# Substitutions in a nanobody against mouse Bspry

The target is mouse B box and SPRY domain-containing protein (Bspry), possibly just one domain of it.

Target sequence: SPLLTQLWAASVLGSLSGVEEVLIDERTVSPLLHLSEDRRTLTFIAKKSKVCSDEPERFDHWPNALAATAFQTGLHAWIVNVKHSCAYKVGVASDQLPRKGSGNDCRLGHNAFSWVFSRYDQEFCFSHNGYHEPLPLLRCPAQLGMLLDLQAGELVFYEPASGTVLHIHRASFPQVLFPVFAVADQLISIVRGPLAT

Starting nanobody: EVQLVESGGGVVQPGGSLRLSCAASGFTFSSYAMYWYRQAAGIERELIASIYSGGSTNYVDSVKGRFTISRDNSENTMYLQMNSLRAEDTGLYYCASRDIPSGWTLEYDFDYWGQGTLVTVSS

Folding the sequences together gives this model.
């Protein structure tokens, strides 16, 4: 039931102490992006940085980045401040996501290795394996929360301020998943949250 | 044959205003996102404002509230109204367009740039 799901999400996610600390892996960051000192903010620079190191893990065409933390079991949540961008993708990706080239195999949502909530202009989608499901949101969220339950095989996108569930995707996920990000207008920032002890 | 031609730059005192124009040709203007970039001496180009075909606009924090991006699809022209200008706004202003009609989820292979128009804010 949608009402019961909303009430459950609000109850479970209302505590910010359950939100994990997620940091961007600098080695993965596209040369189209600048990463802040605290590893939480990705800023789109639209012109490839001349000083990007040549890392095998670095995306070299699409403006993508991965988090440093991989998830293999259990329940995980993180929040991204998206209020400053009209063009972004956030979600999870397999460690098998290719990094190099302009093909769809590196393009988030267009391959079997990535599952993303995306915004472009006023359009919102969930995308996986080249299938793009439009999401008819009434307004642009300022923050996006992600809840990943690897035992249940669920990835939930929600709005932290209201507790509203925006999308639920059920799948048999691969063994190793990383939070994944893309931004093509201004910036997005991972919201700092204390880890539960 | 894509052309983007900026105009409206000039010398202005702090606190003054300028309106930049970007005349576009060679593509279906109304379907494309349009962008203003700024480049100060010795600094990398900075994306300062964007306007999307569906009406979204976005600004870098340093110009928000002072600059307004707009477009006139019937004239194939994008504008940047710059108010309350500061010395830090001095630079070469470029308009840009991407050949991605349904958004950045498609290809990024085409970038179109104008030649720039100079804005100097000096007392």
């Amino acid at each position: 039931s949608p009402l019961l799901t909303q009430l459950w999400a609000a109850s479970v996610l209302g505590s910010l102490s359950g939100v994990e600390e997620v940091l961007i892996d600098e080695r993965t960051v596209s040369p189209l992006l600048h990463l802040s000192e605290d590893r939480r903010t990705l800023t789109f620079i639209a012109k490839k940085s001349k000083v990007c190191s040549d890392e095998p893990e670095r995306f070299d065409h699409w403006p993508n980045a991965l988090a440093a933390t991989a998830f293999q079991t259990g329940l995980h949540a993180w929040i991204v401040n998206v209020k400053h961008s009209c063009a972004y993708k956030v979600g999870v990706a397999s460690d098998q996501l290719p990094r190099k080239g302009s093909g769809n195999d590196c393009r988030l949502g267009h391959n079997a290795f990535s599952w993303v909530f995306s915004r472009y202009d006023q359009e919102f989608c969930f995308s996986h394996n080249g299938y793009h499901e439009p999401l008819p949101l009434l307004r642009c969220p300022a923050q996006l929360g992600m809840l990943l339950d690897l035992q249940a095989g669920e990835l939930v996108f929600y709005e932290p301020a209201s507790g509203t569930v925006l999308h639920i995707h059920r799948a048999s996920f691969p063994q190793v998943l990383f939070p994944v990000f893309a931004v093509a207008d201004q910036l997005i920032s991972i919201v700092r949250g204390p880890l539960a002890t | 044959e894509v052309q983007l031609v900026e105009s409206g730059g000039g010398v202005v005192q702090p606190g003054g205003s300028l309106r930049l124009s970007c005349a576009a040709s060679g593509f279906t203007f109304s379907s494309y996102a349009m962008y203003w970039y700024r480049q100060a001496a010795g600094i990398e180009r900075e994306l300062i404002a964007s306007i999307y075909s569906g009406g979204s606009t976005n600004y870098v924090d340093s110009v928000k509230g002072r600059f307004t991006i707009s477009r006139d699809n019937s004239e194939n022209t994008m504008y940047l109204q710059m108010n309350s200008l500061r010395a830090e706004d001095t630079g070469l202003y470029y308009c840009a367009s991407r050949d991605i009609p349904s958004g950045w989820t498609l290809e990024y292979d085409f970038d179109y740039w104008g030649q720039g128009t100079l804005v100097t804010v000096s007392s």

The site is a patch of strands and loops. In the starting model, the nanobody's CDR2 loop lies against target Cys86, with Ser50, Tyr52 and Asn58 hydrogen bonding to target Asp185, and Gly54 and Ser56 to target Asp121. In CDR3, Arg98 rests on target Phe44, Trp104 covers a surface that includes target Pro63, Lys89 and Ala184, and Tyr108 lies by target Trp62.

All structures and verdicts on binding here are computed predictions, not measurements. Residues are numbered sequentially along each chain rather than by an antibody scheme, and belong to the nanobody unless marked as the target's.

## Mutant 1

The combination P101Y, S102E and F110Y is predicted to be damaging relative to the start. Glu102 forms a salt bridge with target Arg107, but Tyr101 only grazes target Tyr120 and Tyr110 finds no steady partner. Meanwhile, Tyr108 leaves target Trp62 and Ala184, and Leu47 loses its backbone hydrogen bond to target Gln186. These losses may outweigh the new charge pair.

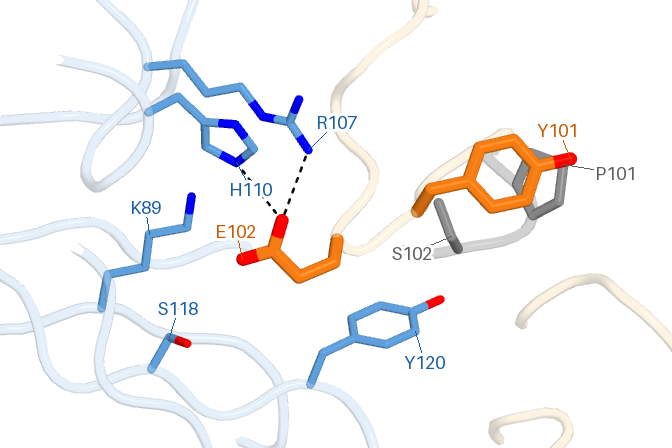
S102E and P101Y, with old side chains in gray and new ones in orange, near target Lys89, Arg107 and Tyr120 in blue. Dashes in these pictures mark polar contacts in a single prediction; the text goes by what most predictions agree on, which may be fewer bonds.

## Mutant 2

S50H, Y52S, W104F and E107K together give a far poorer predicted binder than the start. They replace side chains that bond to target Asp185 and shrink the broadly packed ring at 104. The mutant cannot be placed reliably, so its contacts are unknown and no single substitution can be blamed.

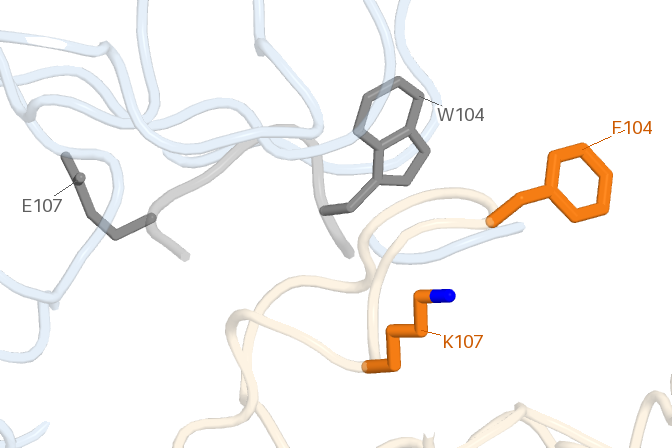
W104F and E107K, with the old binder overlaid on the new pose.

## Mutant 3

With Y52H, W104F and L106W, the modelled interface deteriorates sharply. The pose is again too uncertain to interpret. Like mutant 2, this one alters both Tyr52 and Trp104, suggesting that at least one of these well-packed aromatics matters. The start remains the running best.

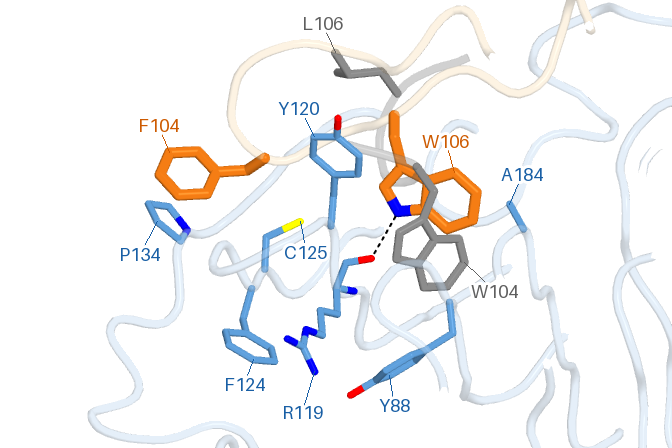
W104F and L106W, with target residues including Tyr88, Tyr120 and Phe124.

## Mutant 4

The mutant carrying R98Y, P101Y, S102E and L106T is predicted to bind better. The pose shifts, and where Leu106 only skimmed the surface, Thr106 sits against target Leu32 and His61, hydrogen bonding to that histidine's backbone and side chain. Glu102 pairs with the positive charge of target Arg107. Tyr98 touches target Phe44 more lightly than arginine did, and Tyr101 makes little contact.

P101Y and S102E also occur in mutant 1, so that pair does not guarantee a gain. All four substitutions are carried forward in the new running best.

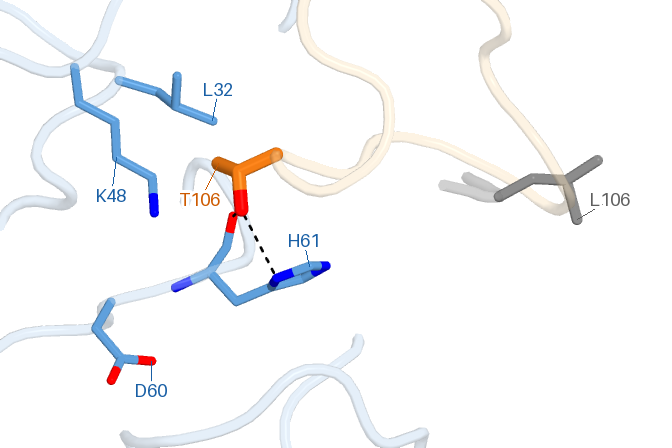
L106T beside target Leu32, Lys48, Asp60 and His61.

## Mutant 5

After Y98R, Y101P and E102T, the modelled interaction gets weaker. Arg98 settles back onto target Phe44, but neutral Thr102 cannot keep the salt bridge to target Arg107, and Leu47 loses its bond to target Gln186. New contacts from Trp104 to target Arg107 and Tyr120 apparently do not compensate.

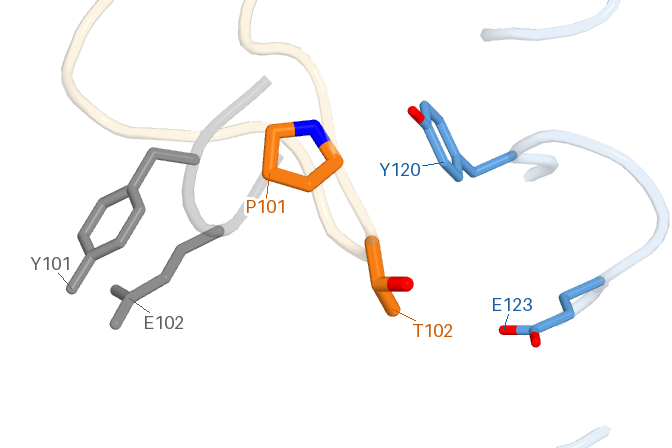
Y101P and E102T near target Tyr120 and Glu123.

## Mutant 6

Y98R, Y101D and E102S are predicted to be strongly damaging as a set. Ser102 gives up the salt bridge, and Asp101, although acidic, only brushes target Arg107. An acid one position along therefore seems no replacement for Glu102. Tyr98 and the Leu47 hydrogen bond are also gone, so the cause may be shared.

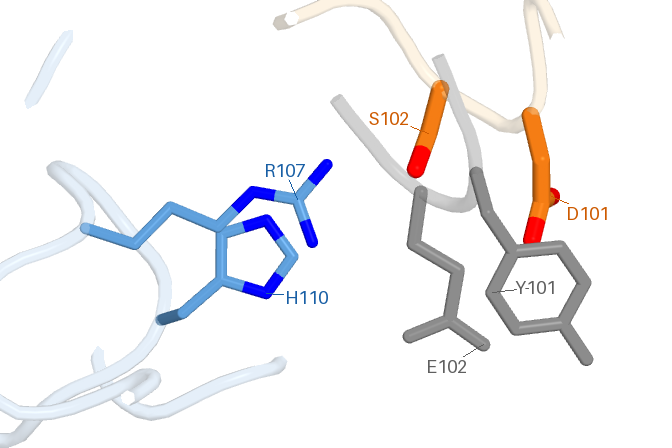
Y101D and E102S near target Arg107 and His110.

## Mutant 7

Y98L alone makes a much poorer predicted binder. Leucine actually packs more fully against target Phe44 than tyrosine does, so local contact does not explain the result. Leu47 again loses its bond to target Gln186, which hints that Tyr98 helps seat the framework. Whatever the mechanism, this isolated change shows a predicted preference for tyrosine over leucine.

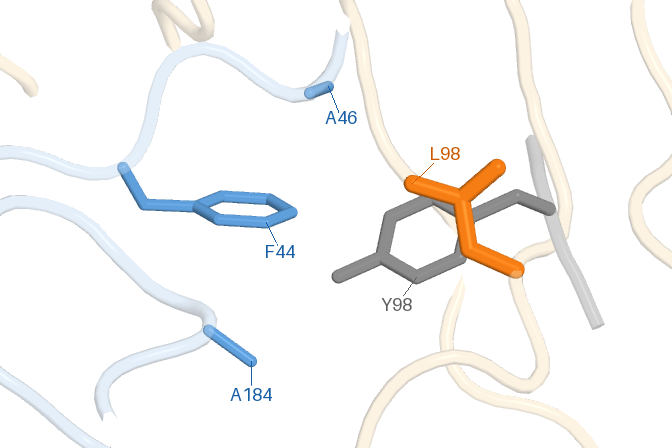
Y98L with target Phe44, Ala46 and Ala184.

## Mutant 8

Y35H with T105D is predicted to be tolerated, leaving binding about level. Like the threonine it replaces, Asp105 lies against target Trp62, and its carboxylate adds salt bridges to target Lys89 and Arg107. Position 35 has no steady contact before or after. Ser50 loses its hydrogen bond to target Asp185, perhaps cancelling the gain. Mutant 4 remains the running best.

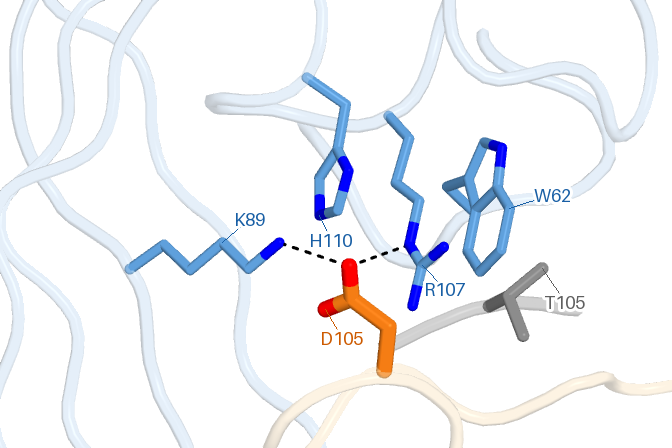
T105D among target Trp62, Lys89, Arg107 and His110.

## Mutant 9

With Y98R and E102R, the modelled interaction gets much weaker. The charge reversal at 102 trades the salt bridge with target Arg107 for one with target Glu123, while Arg98 rests on target Phe44 and bonds to the backbone of target Ala46. Despite these contacts, the pattern of mutants 5 to 7 recurs: Tyr98 is replaced and the Leu47 bond disappears.

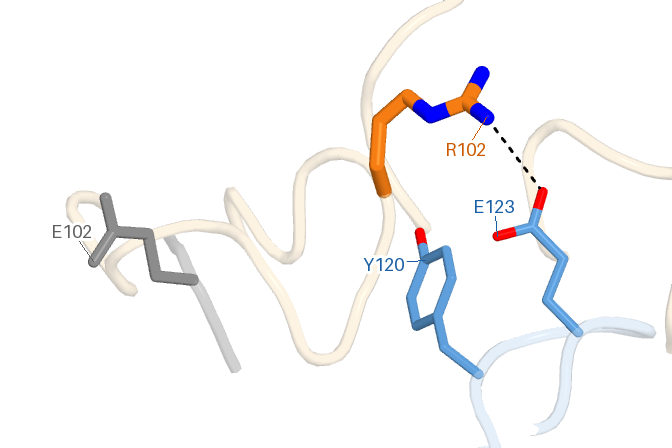
E102R near target Tyr120 and Glu123.

## Mutant 10

Pairing T105D with E107T is predicted to be advantageous. The contacts do not show why. Asp105 loses threonine's packing against target Trp62 and only just reaches target Arg107, while Thr107 gives up glutamate's contact with target His61. Both substitutions join the running best, in which Glu102 no longer forms its salt bridge and Thr106 merely grazes target Trp62.

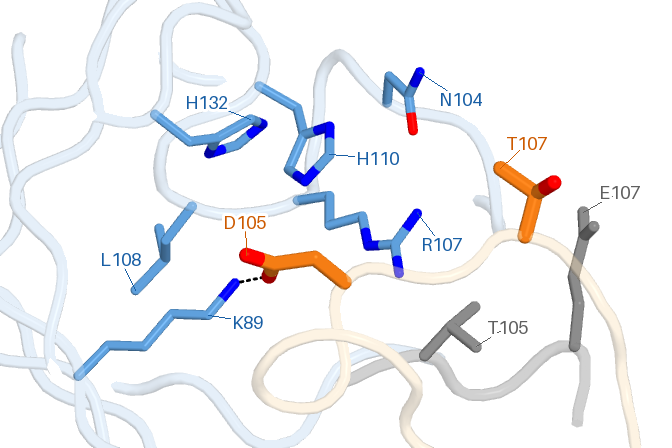
T105D and E107T, with target residues including Lys89, Arg107 and His110.

## Mutant 11

E102S and T106F leave predicted binding essentially unchanged from mutant 10. In a shifted pose, Phe106 spreads over a patch including target Pro63, Lys89, Tyr120 and Ala184, and its backbone bonds to target Arg107. Position 102 stays marginal, and CDR2 rearranges its hydrogen bonds around target Gln122. The extra packing brings no net gain, and neither substitution is kept.

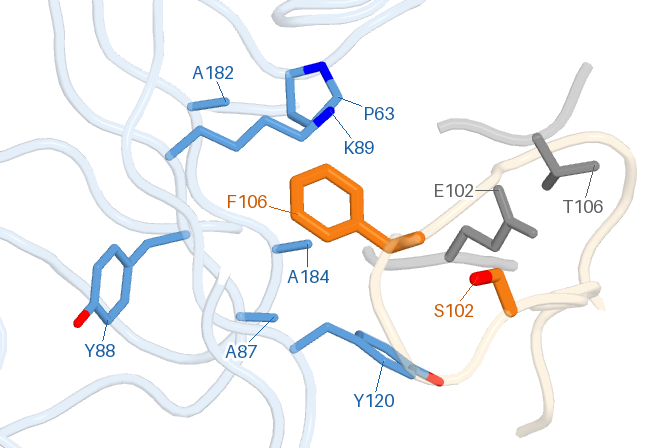
T106F and E102S, with target residues including Pro63, Lys89, Tyr120 and Ala184.

## Mutant 12

The modelled interface holds about steady with S53Y and N58T. Tyr53 gains packing against target Tyr120. Thr58 keeps a hydrogen bond to target Asp185 and exchanges asparagine's bond to the backbone of target His84 for one to target Gln186. The pose shifts and the Leu47 bond is lost, a cost these contacts may offset. The running best is unchanged.

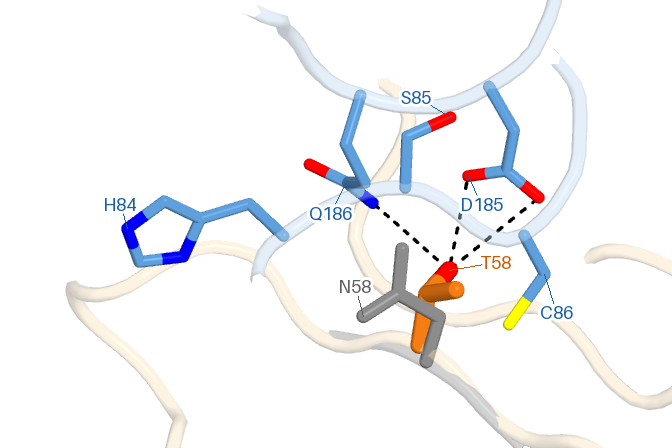
N58T beside target His84, Cys86, Asp185 and Gln186.

## Mutant 13

Two reversions, E102S and T107E, are predicted to be tolerated, with no clear change. Ser102 lies more closely against target Tyr120 than glutamate did, and neither residue at 107 has a steady partner. Glu102 thus appears dispensable in a background where it forms no salt bridge. Mutant 10 stays the running best.

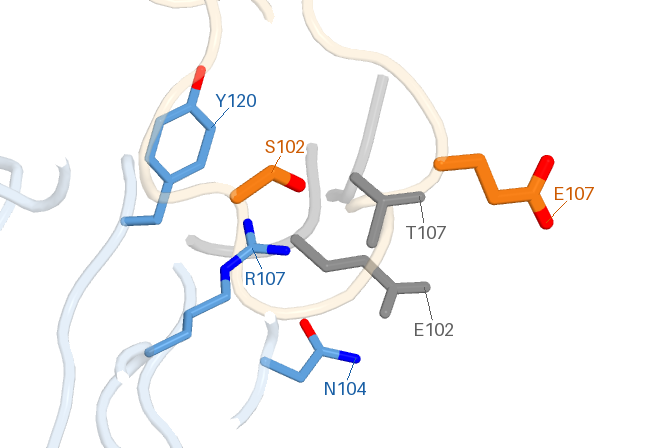
E102S and T107E, with target Asn104, Arg107 and Tyr120.

## Mutant 14

When Y32N, I100T and T106F are introduced, the modelled interface improves. Position 32 still has no steady contact, and Thr100 releases target Tyr120, against which isoleucine packed. Phe106 now meets that ring along with target Pro63, Lys89 and Ala184, and its backbone bonds to target Arg107. As the pose shifts, Trp104 gains packing against target His110 and His132.

T106F gave no net gain in mutant 11, so any benefit may depend on its company, such as retained Glu102 or a smaller residue at 100. All three substitutions are kept.

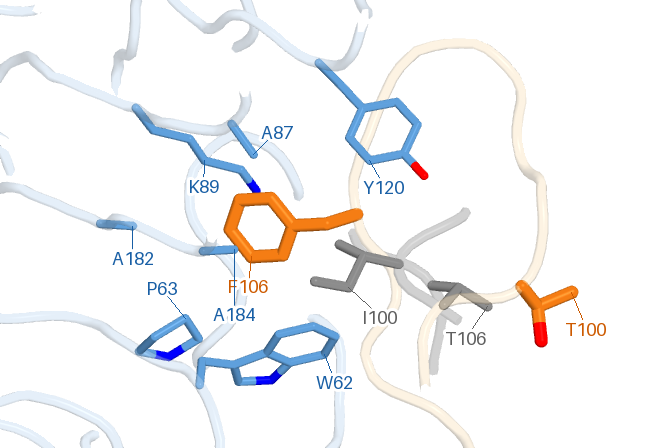
T106F and I100T, with target residues including Pro63, Lys89, Tyr120 and Ala184.

## The resulting design

Mutant 14 is the best overall and a far better predicted binder than the start. It carries Y32N, R98Y, I100T, P101Y, S102E, T105D, L106F and E107T.

Final sequence: EVQLVESGGGVVQPGGSLRLSCAASGFTFSSNAMYWYRQAAGIERELIASIYSGGSTNYVDSVKGRFTISRDNSENTMYLQMNSLRAEDTGLYYCASYDTYEGWDFTYDFDYWGQGTLVTVSS

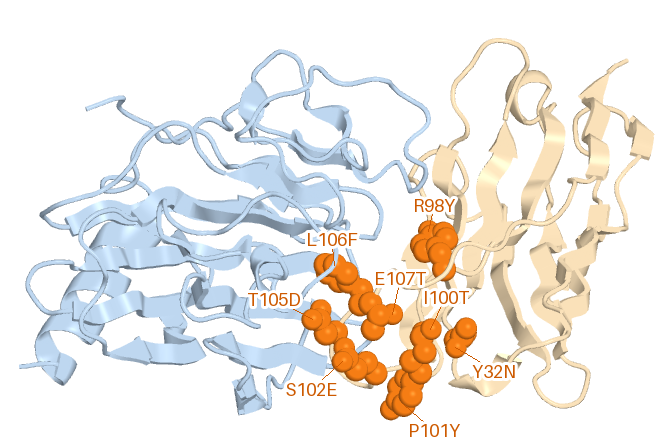
The whole complex, with the target in pale blue, the nanobody in pale orange and the substituted side chains as orange spheres.

## What this target wants

The predictions favor a polar CDR2 facing target Asp121 and Asp185. Ser50, Tyr52, Ser56, Asn58 and the Gly54 backbone supply the hydrogen bonds, and threonine is tolerated at 58 alongside Tyr53.

In CDR3, they favor aromatic side chains: Tyr98 against target Phe44 and Ala46, Trp104 by target His110 and His132, and, in the final context, Phe106 on much of the surface Trp104 first occupied. Acids at 102 and 105 complement the basic patch of target Lys89 and Arg107, although their salt bridges vary with the pose and neither is tested alone.

The changes to avoid, by these predictions, are leucine at 98, combinations that restore Arg98 while removing Glu102, and replacing Tyr52 and Trp104 together with smaller side chains.